# Mutating a minibinder against a ribonuclease P protein

The binder covers a surface of helices, strands and loops where hydrophobic side chains lie among many lysines and arginines. The target is the ribonuclease P protein component from an unclassified Candidatus Gracilibacteria.

Target sequence: MIAKKYRLSEREIKRVFREKKPFFSSMMVANVRKNNFSHARVGILLSGKNTPGSVNRNAFRRLFYKSAWKILESEYDVVVVLKKGTKLSHKNPQDLENFQQNLDFIFQKILSQ

Starting binder, with 63 residues: SARERYLERLIVVAENVLDTLENGFQFPDPESEDGLTEEEQIQSLIAFFKRYRADAQRELAAA

Here is the predicted structure of the unmutated complex.
Amino acid sequence: MIAKKYRLSEREIKRVFREKKPFFSSMMVANVRKNNFSHARVGILLSGKNTPGSVNRNAFRRLFYKSAWKILESEYDVVVVLKKGTKLSHKNPQDLENFQQNLDFIFQKILSQ
Amino acid sequence: SARERYLERLIVVAENVLDTLENGFQFPDPESEDGLTEEEQIQSLIAFFKRYRADAQRELAAA
Repeated sequence: MIAKKYRLSEREIKRVFREKKPFFSSMMVANVRKNNFSHARVGILLSGKNTPGSVNRNAFRRLFYKSAWKILESEYDVVVVLKKGTKLSHKNPQDLENFQQNLDFIFQKILSQ
Repeated sequence: SARERYLERLIVVAENVLDTLENGFQFPDPESEDGLTEEEQIQSLIAFFKRYRADAQRELAAA
């Protein structure tokens, strides 16, 4: 599990959405705001419609935080949401791979801005 | 226009966030500076995103 200082609270999520820049991939949107810290803060919002079942959601949340190491040294607050209609199952290897590829793409876009 | 397309995307994002919050969302490690319960934090976000969506809809309608 990612260290607490890299996670976003309810208040911080609101701050991101007040003045954010969106980055899109095929299945997700990253909502990004530059912060004044020496590190990123990250979070992903997973719904029961996109990721049915709590075990399933926890699996993708863990994969998200594991993948987030690429952006942790940046000065960005990042909230990721899935696009409507996206369906993910941790029992489907293609879903895991597609999710990882979408994250890698979107984090690279954020870093290269 | 580019502004109108942007507002449409913001509305879609807000709708996705609201759907998430209203369908079993849980913070991985709930924390509150103000002593709020997890449920109170979730309701606060719901209220915020309803206003966010309404503001975007209003601007789009006025464009």

All structures and binding outcomes here are computed by a model, not measured. Each round mutates the incumbent, the best binder so far, and is judged against it.

## Round 1: leucine 45 to lysine

Q: Binder Leu45 rests against target Glu10, Ile13 and Lys14. How would this mutation change the interaction?

A: It is predicted to weaken it greatly. No reliable pose emerges, probably because a charged group is poorly tolerated in this nonpolar contact.

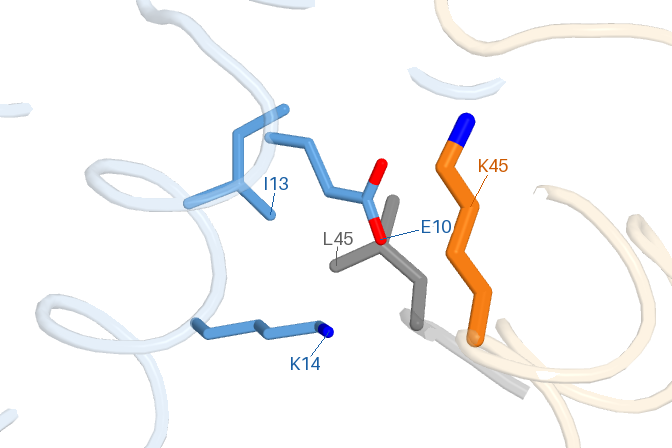
Leucine 45 to lysine near target Glu10, Ile13 and Lys14, with the old side chain gray, the new orange and target residues blue. The close-ups each come from a single predicted structure, whose polar contacts are dashed; some don't hold up in repeat predictions, and the text doesn't count them.

## Round 2: tyrosine 6 to phenylalanine

Q: Binder Tyr6 lies against target Pro22. Does removing its hydroxyl strengthen binding?

A: No, predicted binding stays about the same. Phe6 only grazes Pro22, suggesting this contact matters little.

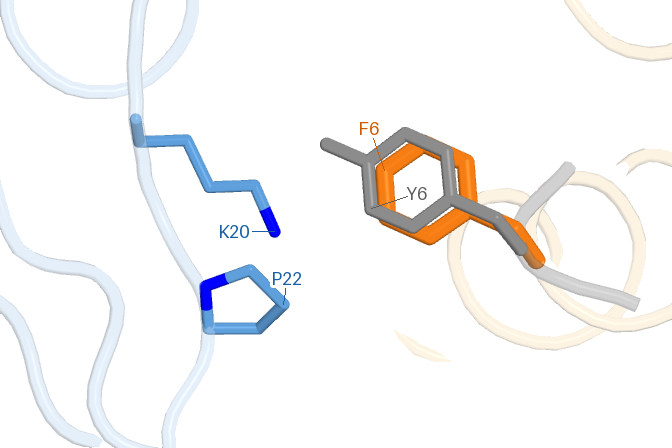
Tyrosine 6 to phenylalanine near target Lys20 and Pro22.

## Round 3: glutamate 33 to proline

Q: Binder Glu33, in the loop, forms a salt bridge with target Arg11. Does proline make a better binder?

A: Yes, in the prediction, and this becomes the incumbent. Pro33 has no stable target contact, so contacts do not explain the gain. It may stiffen the loop.

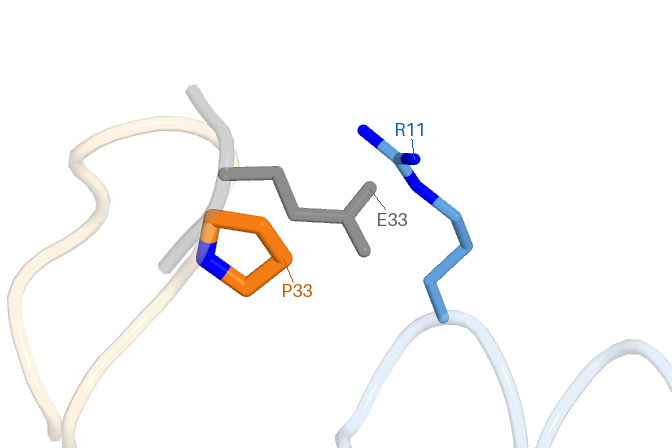
Glutamate 33 to proline near target Arg11.

## Round 4: glutamate 8 to arginine

Q: Binder Glu8 has no lasting target contact. Does reversing its charge improve complementarity?

A: No, modelled binding is essentially unchanged. Arg8 also stays clear of the target, which likely explains why.

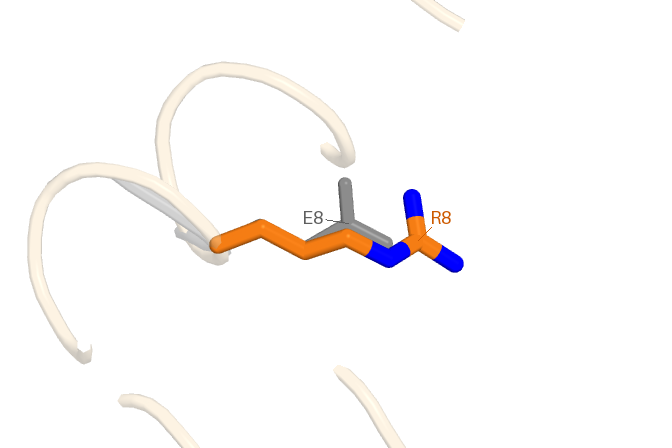
Glutamate 8 to arginine, with no target residue close enough to draw.

## Round 5: aspartate 19 to proline, phenylalanine 27 to methionine

Q: Binder Asp19 forms a salt bridge with target Lys49, and Phe27 meets target Glu10. Is binding lower or higher afterward?

A: Lower, the model predicts. Met27 still meets Glu10, but Pro19 loses the bridge and only brushes target Ser47. Proline may also distort the first helix, where Arg9 and Asn16 lose contacts.

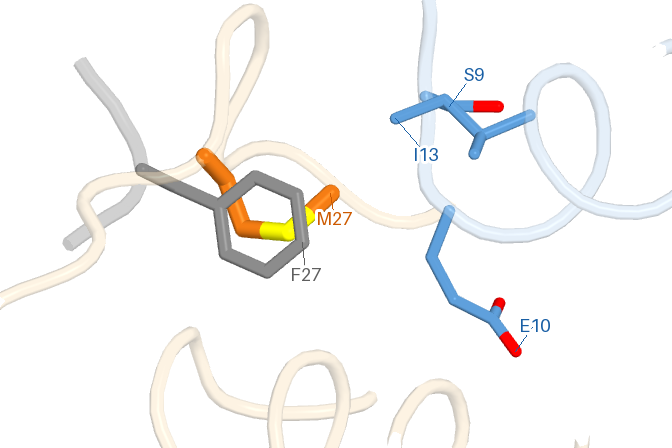
Phenylalanine 27 to methionine near target Ser9, Glu10 and Ile13.

## Round 6: asparagine 16 to glutamine, phenylalanine 49 to valine

Q: Binder Asn16 touches target Lys83 and hydrogen-bonds to the Lys84 backbone. Binder Phe49 contacts target Ile13 and Phe17. Should this variant keep, gain or lose binding?

A: It is predicted to lose binding. Gln16 preserves those contacts, while Val49 reaches only Phe17. Thinner hydrophobic packing may contribute, though neither mutation is tested alone.

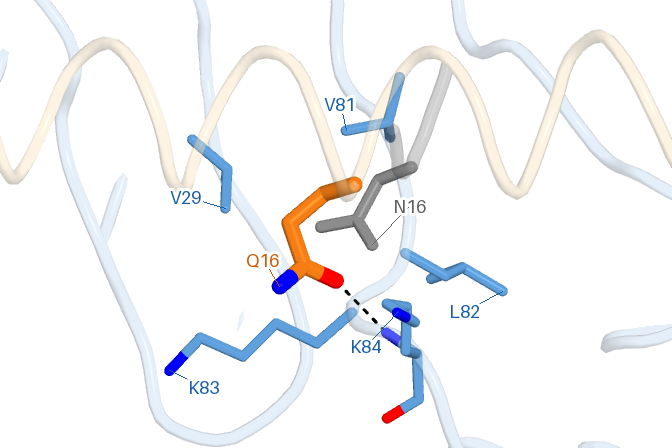
Asparagine 16 to glutamine near target Leu82, Lys83 and Lys84.

## Round 7: asparagine 16 to glutamine, aspartate 29 to serine, glutamate 31 to glycine, phenylalanine 49 to leucine

Q: Binder Asn16 and Phe49 sit as before. Asp29 pairs with target Lys4 and Arg7, and Glu31 with Lys4. How would these mutations change the interaction?

A: They are expected to weaken it sharply, and the model finds no convincing pose. Removing loop acids that face positive charges is one plausible cause.

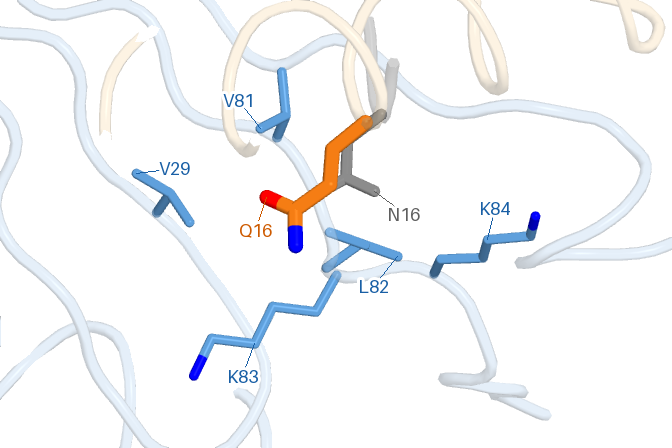
Asparagine 16 to glutamine near target Val29, Lys83 and Lys84.

## Round 8: arginine 9 to glutamine, phenylalanine 48 to tyrosine

Q: Binder Arg9 leans on target Phe24, and Phe48 on target Lys14, Phe17 and Arg18. Does this pair strengthen binding?

A: No, predicted binding gets weaker. Gln9 keeps Phe24. Tyr48 stays against Lys14 and hydrogen-bonds to its backbone but loses Phe17 and Arg18, perhaps a poor trade.

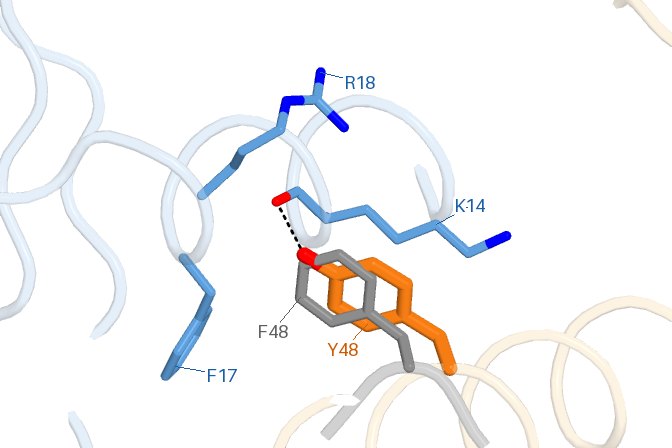
Phenylalanine 48 to tyrosine near target Lys14, Phe17 and Arg18.

## Round 9: aspartate 19 to asparagine, aspartate 34 to glutamate

Q: Binder Asp19 pairs with target Lys49. Binder Asp34 pairs with target Arg11, close to the like-charged Glu10. Do these mutations make a better binder?

A: No, a worse one by prediction. Glu34 keeps its salt bridge, whereas neutral Asn19 touches Lys49 without one. As in round 5, that lost charge pair is a suspect.

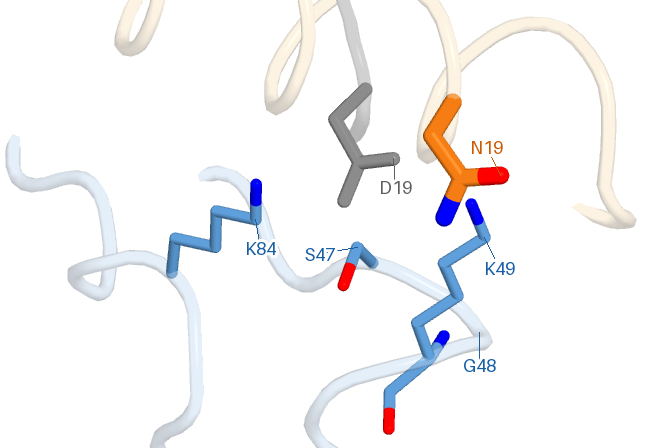
Aspartate 19 to asparagine near target Ser47, Gly48 and Lys49.

## Round 10: threonine 20 to serine, leucine 45 to proline

Q: Binder Thr20 lies along target Leu45, Leu46 and Ser47. The binder's own Leu45 contacts target Glu10, Ile13 and Lys14. Does complementarity improve?

A: No, computed binding worsens greatly, with no dependable pose. Proline removes the leucine's packing and probably disrupts the second helix. Serine's share is unknown.

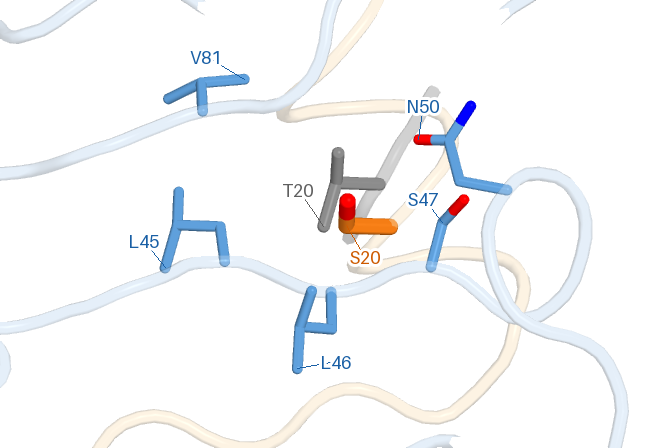
Threonine 20 to serine near target Leu45, Leu46 and Ser47.

## Round 11: phenylalanine 25 to leucine, tyrosine 52 to leucine

Q: Binder Phe25 meets target Leu45. Binder Tyr52 rests on target Phe17 and hydrogen-bonds to its backbone. Is binding lower or higher afterward?

A: Predicted binding is lower. Neither leucine holds a target contact, suggesting they lack the rings' reach.

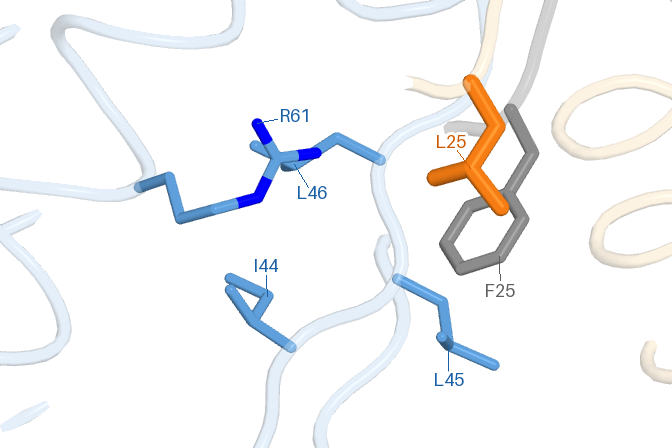
Phenylalanine 25 to leucine near target Ile44, Leu45 and Leu46.

## Round 12: glutamate 22 to glutamine, glutamine 26 to arginine, proline 28 to glutamate, phenylalanine 49 to serine

Q: Binder Glu22 has no stable contact, and Gln26 skims target Arg57 and Arg61. Pro28 touches target Met1 and Arg61, and Phe49 target Ile13 and Phe17. Should this variant keep, gain or lose binding?

A: It is expected to gain binding, and all four mutations enter the incumbent. Glu28 lies against target Arg61 and Tyr65, hydrogen-bonding to the latter. Gln22 stays clear, Arg26 grazes target Leu46 and Arg61, and Ser49 scarcely reaches Phe17. An acid beside Arg61 may offset the lost ring, but no mutation is isolated.

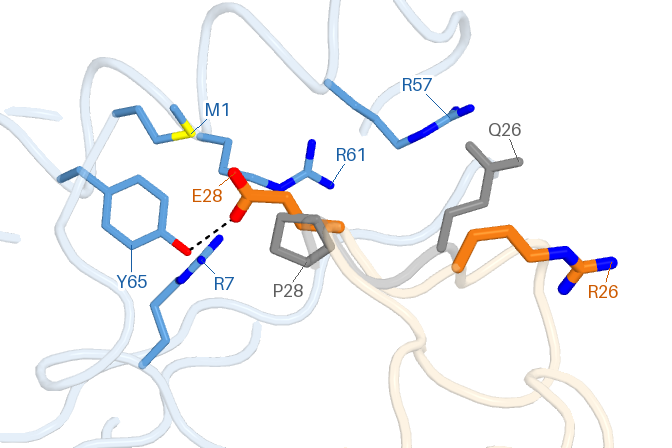
Proline 28 to glutamate and glutamine 26 to arginine near target Arg57, Arg61 and Tyr65.

## Round 13: valine 12 to leucine, phenylalanine 25 to tyrosine

Q: Binder Val12 brushes target Phe24, and Phe25 meets target Leu45. How would these mutations change the interaction?

A: The model predicts a large weakening. Tyr25 keeps Leu45, while Leu12 has no lasting contact. Binder Arg9 and Val13 lose target Pro22, and Asn23 loses its backbone bond to target Lys49. The extra bulk may shift the first helix.

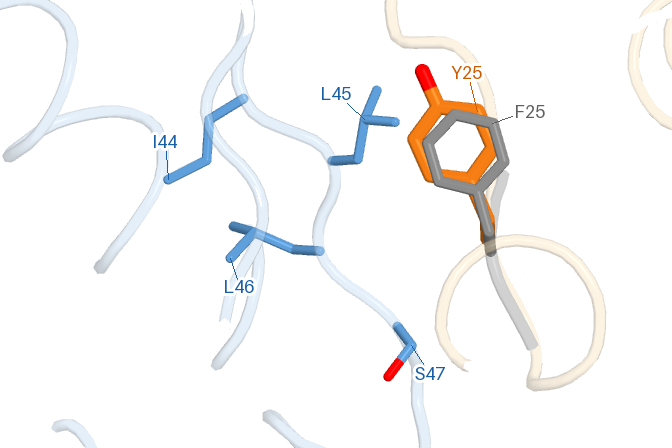
Phenylalanine 25 to tyrosine near target Leu45, Leu46 and Ser47.

## Round 14: leucine 21 to tyrosine, phenylalanine 48 to aspartate

Q: Binder Leu21 grazes target Leu45, and Phe48 covers target Lys14, Phe17 and Arg18. Does this pair strengthen binding?

A: No, predicted binding gets much weaker, with no trustworthy pose. Despite the positive charges nearby, aspartate probably cannot replace the ring's packing. Tyr21 may also crowd its neighbors.

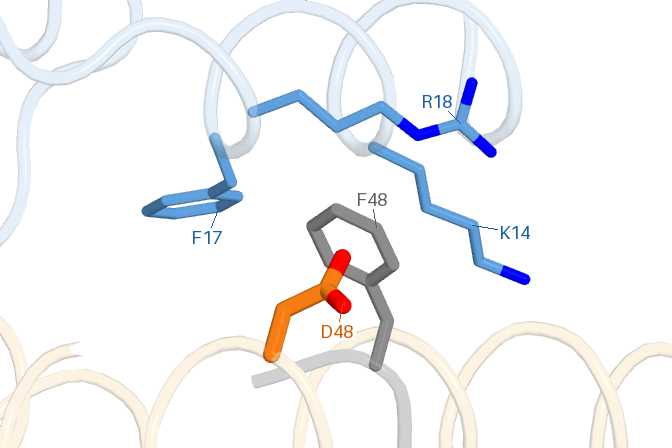
Phenylalanine 48 to aspartate near target Lys14, Phe17 and Arg18.

## Round 15: asparagine 16 to glutamate, glutamate 28 to histidine, glutamate 31 to aspartate, leucine 45 to glycine

Q: Binder Asn16 contacts target Lys83 and Lys84, and Glu28 target Arg61 and Tyr65. Glu31 pairs with target Lys4, and Leu45 meets target Glu10, Ile13 and Lys14. Is the result a better binder?

A: No, a far worse one in the model, which cannot place it reliably. Losing Leu45 may be enough, given round 1.

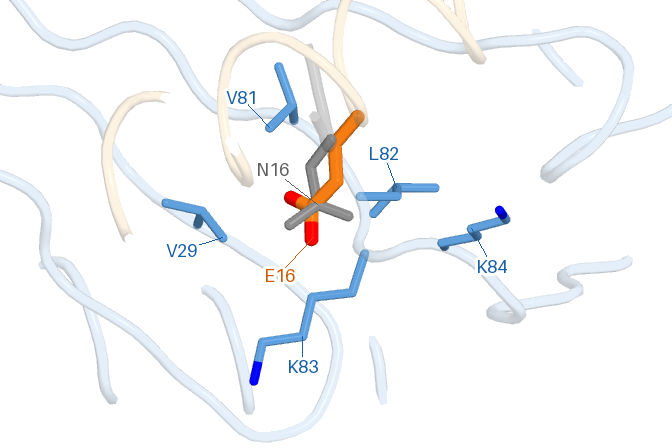
Asparagine 16 to glutamate near target Leu82, Lys83 and Lys84.

## Round 16: glutamate 15 to arginine, aspartate 29 to serine

Q: Binder Glu15 lightly touches target Lys84, and Asp29 now only skims target Lys4 and Arg7. Does complementarity improve?

A: No, predicted binding worsens sharply and the pose is uncertain. Such faint contacts explain little, but both mutations make the binder less negative opposite a positive surface.

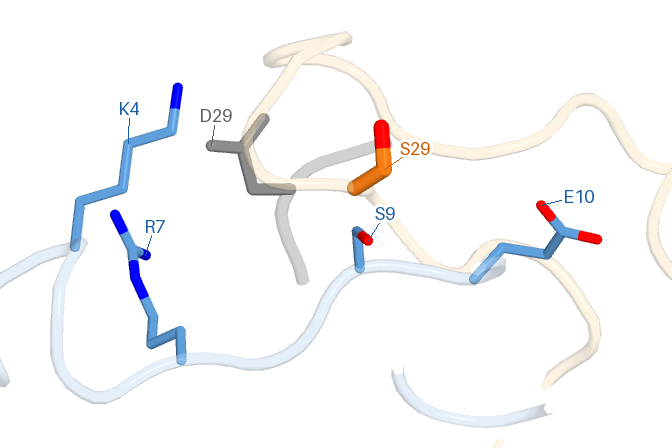
Aspartate 29 to serine, laid onto the incumbent's pose, near target Lys4 and Arg7.

## Round 17: serine 49 to phenylalanine, arginine 51 to glutamine

Q: Binder Ser49 scarcely reaches target Phe17, and Arg51 has no stable contact. Is binding lower or higher afterward?

A: Much higher, the model predicts, and both mutations are kept. Phe49 and binder Val13 regain Phe17, although Phe48 loses it. Gln51 stays clear. The restored ring is the likelier cause, but removing a positive charge may also help.

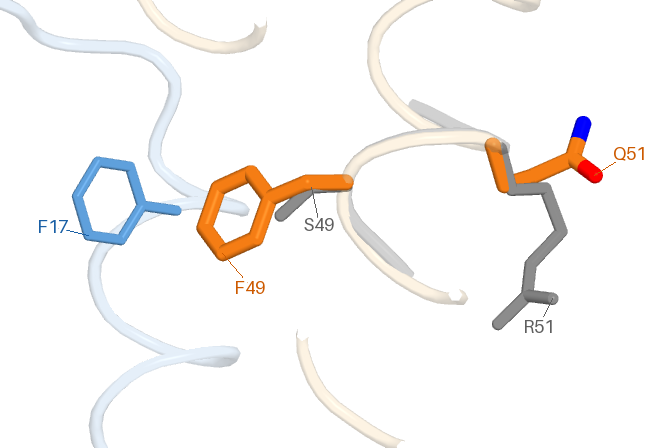
Serine 49 to phenylalanine and arginine 51 to glutamine, with target Phe17.

## The resulting design

Round 17 gives the overall best design, with a confidently modelled interface and far better predicted binding than the start. It carries Gln22, Arg26, Glu28, Pro33 and Gln51, with the original Phe49 restored.

Final sequence: SARERYLERLIVVAENVLDTLQNGFRFEDPESPDGLTEEEQIQSLIAFFKQYRADAQRELAAA

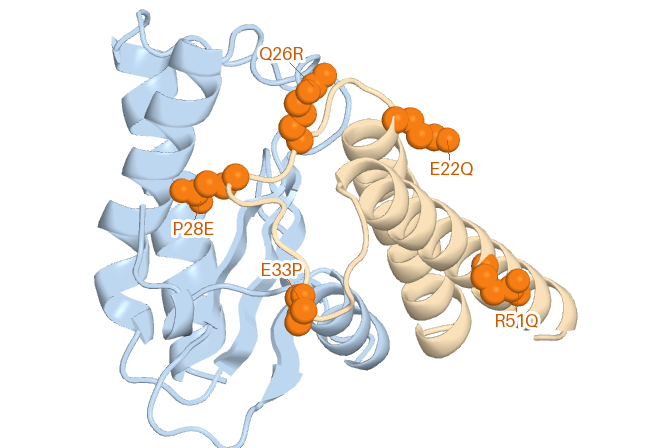
The final complex, with the target pale blue, the binder pale orange and side chains that differ from the start as orange spheres.

## What this target wants

The predictions favor a hydrophobic center. Binder Leu45 against target Ile13 has the most direct support. Binder Val13, Val17, Phe49 and Tyr52 surround target Phe17, Phe48 lies on target Lys14 and Arg18, and Thr20 and Phe25 meet target Leu45.

Around that center, they favor acids facing the target's positive residues: Asp19 with Lys49, Glu28 with Arg61, Asp29 with Arg7, Glu31 with Lys4 and Asp34 with Arg11. Binder Asn16, Asn23 and Gly24 add hydrogen bonds to the target backbone. Not every salt bridge is needed, since proline is preferred at binder position 33, and positions 6 and 8 tolerate the mutations tried.

The predictions argue against replacing binder Leu45, charging Phe48, shrinking the rings at 25 and 52, removing the acids at 19 and 29, or putting proline within these helices. Most of those cautions come from combined mutations, so the individual effects remain inferences.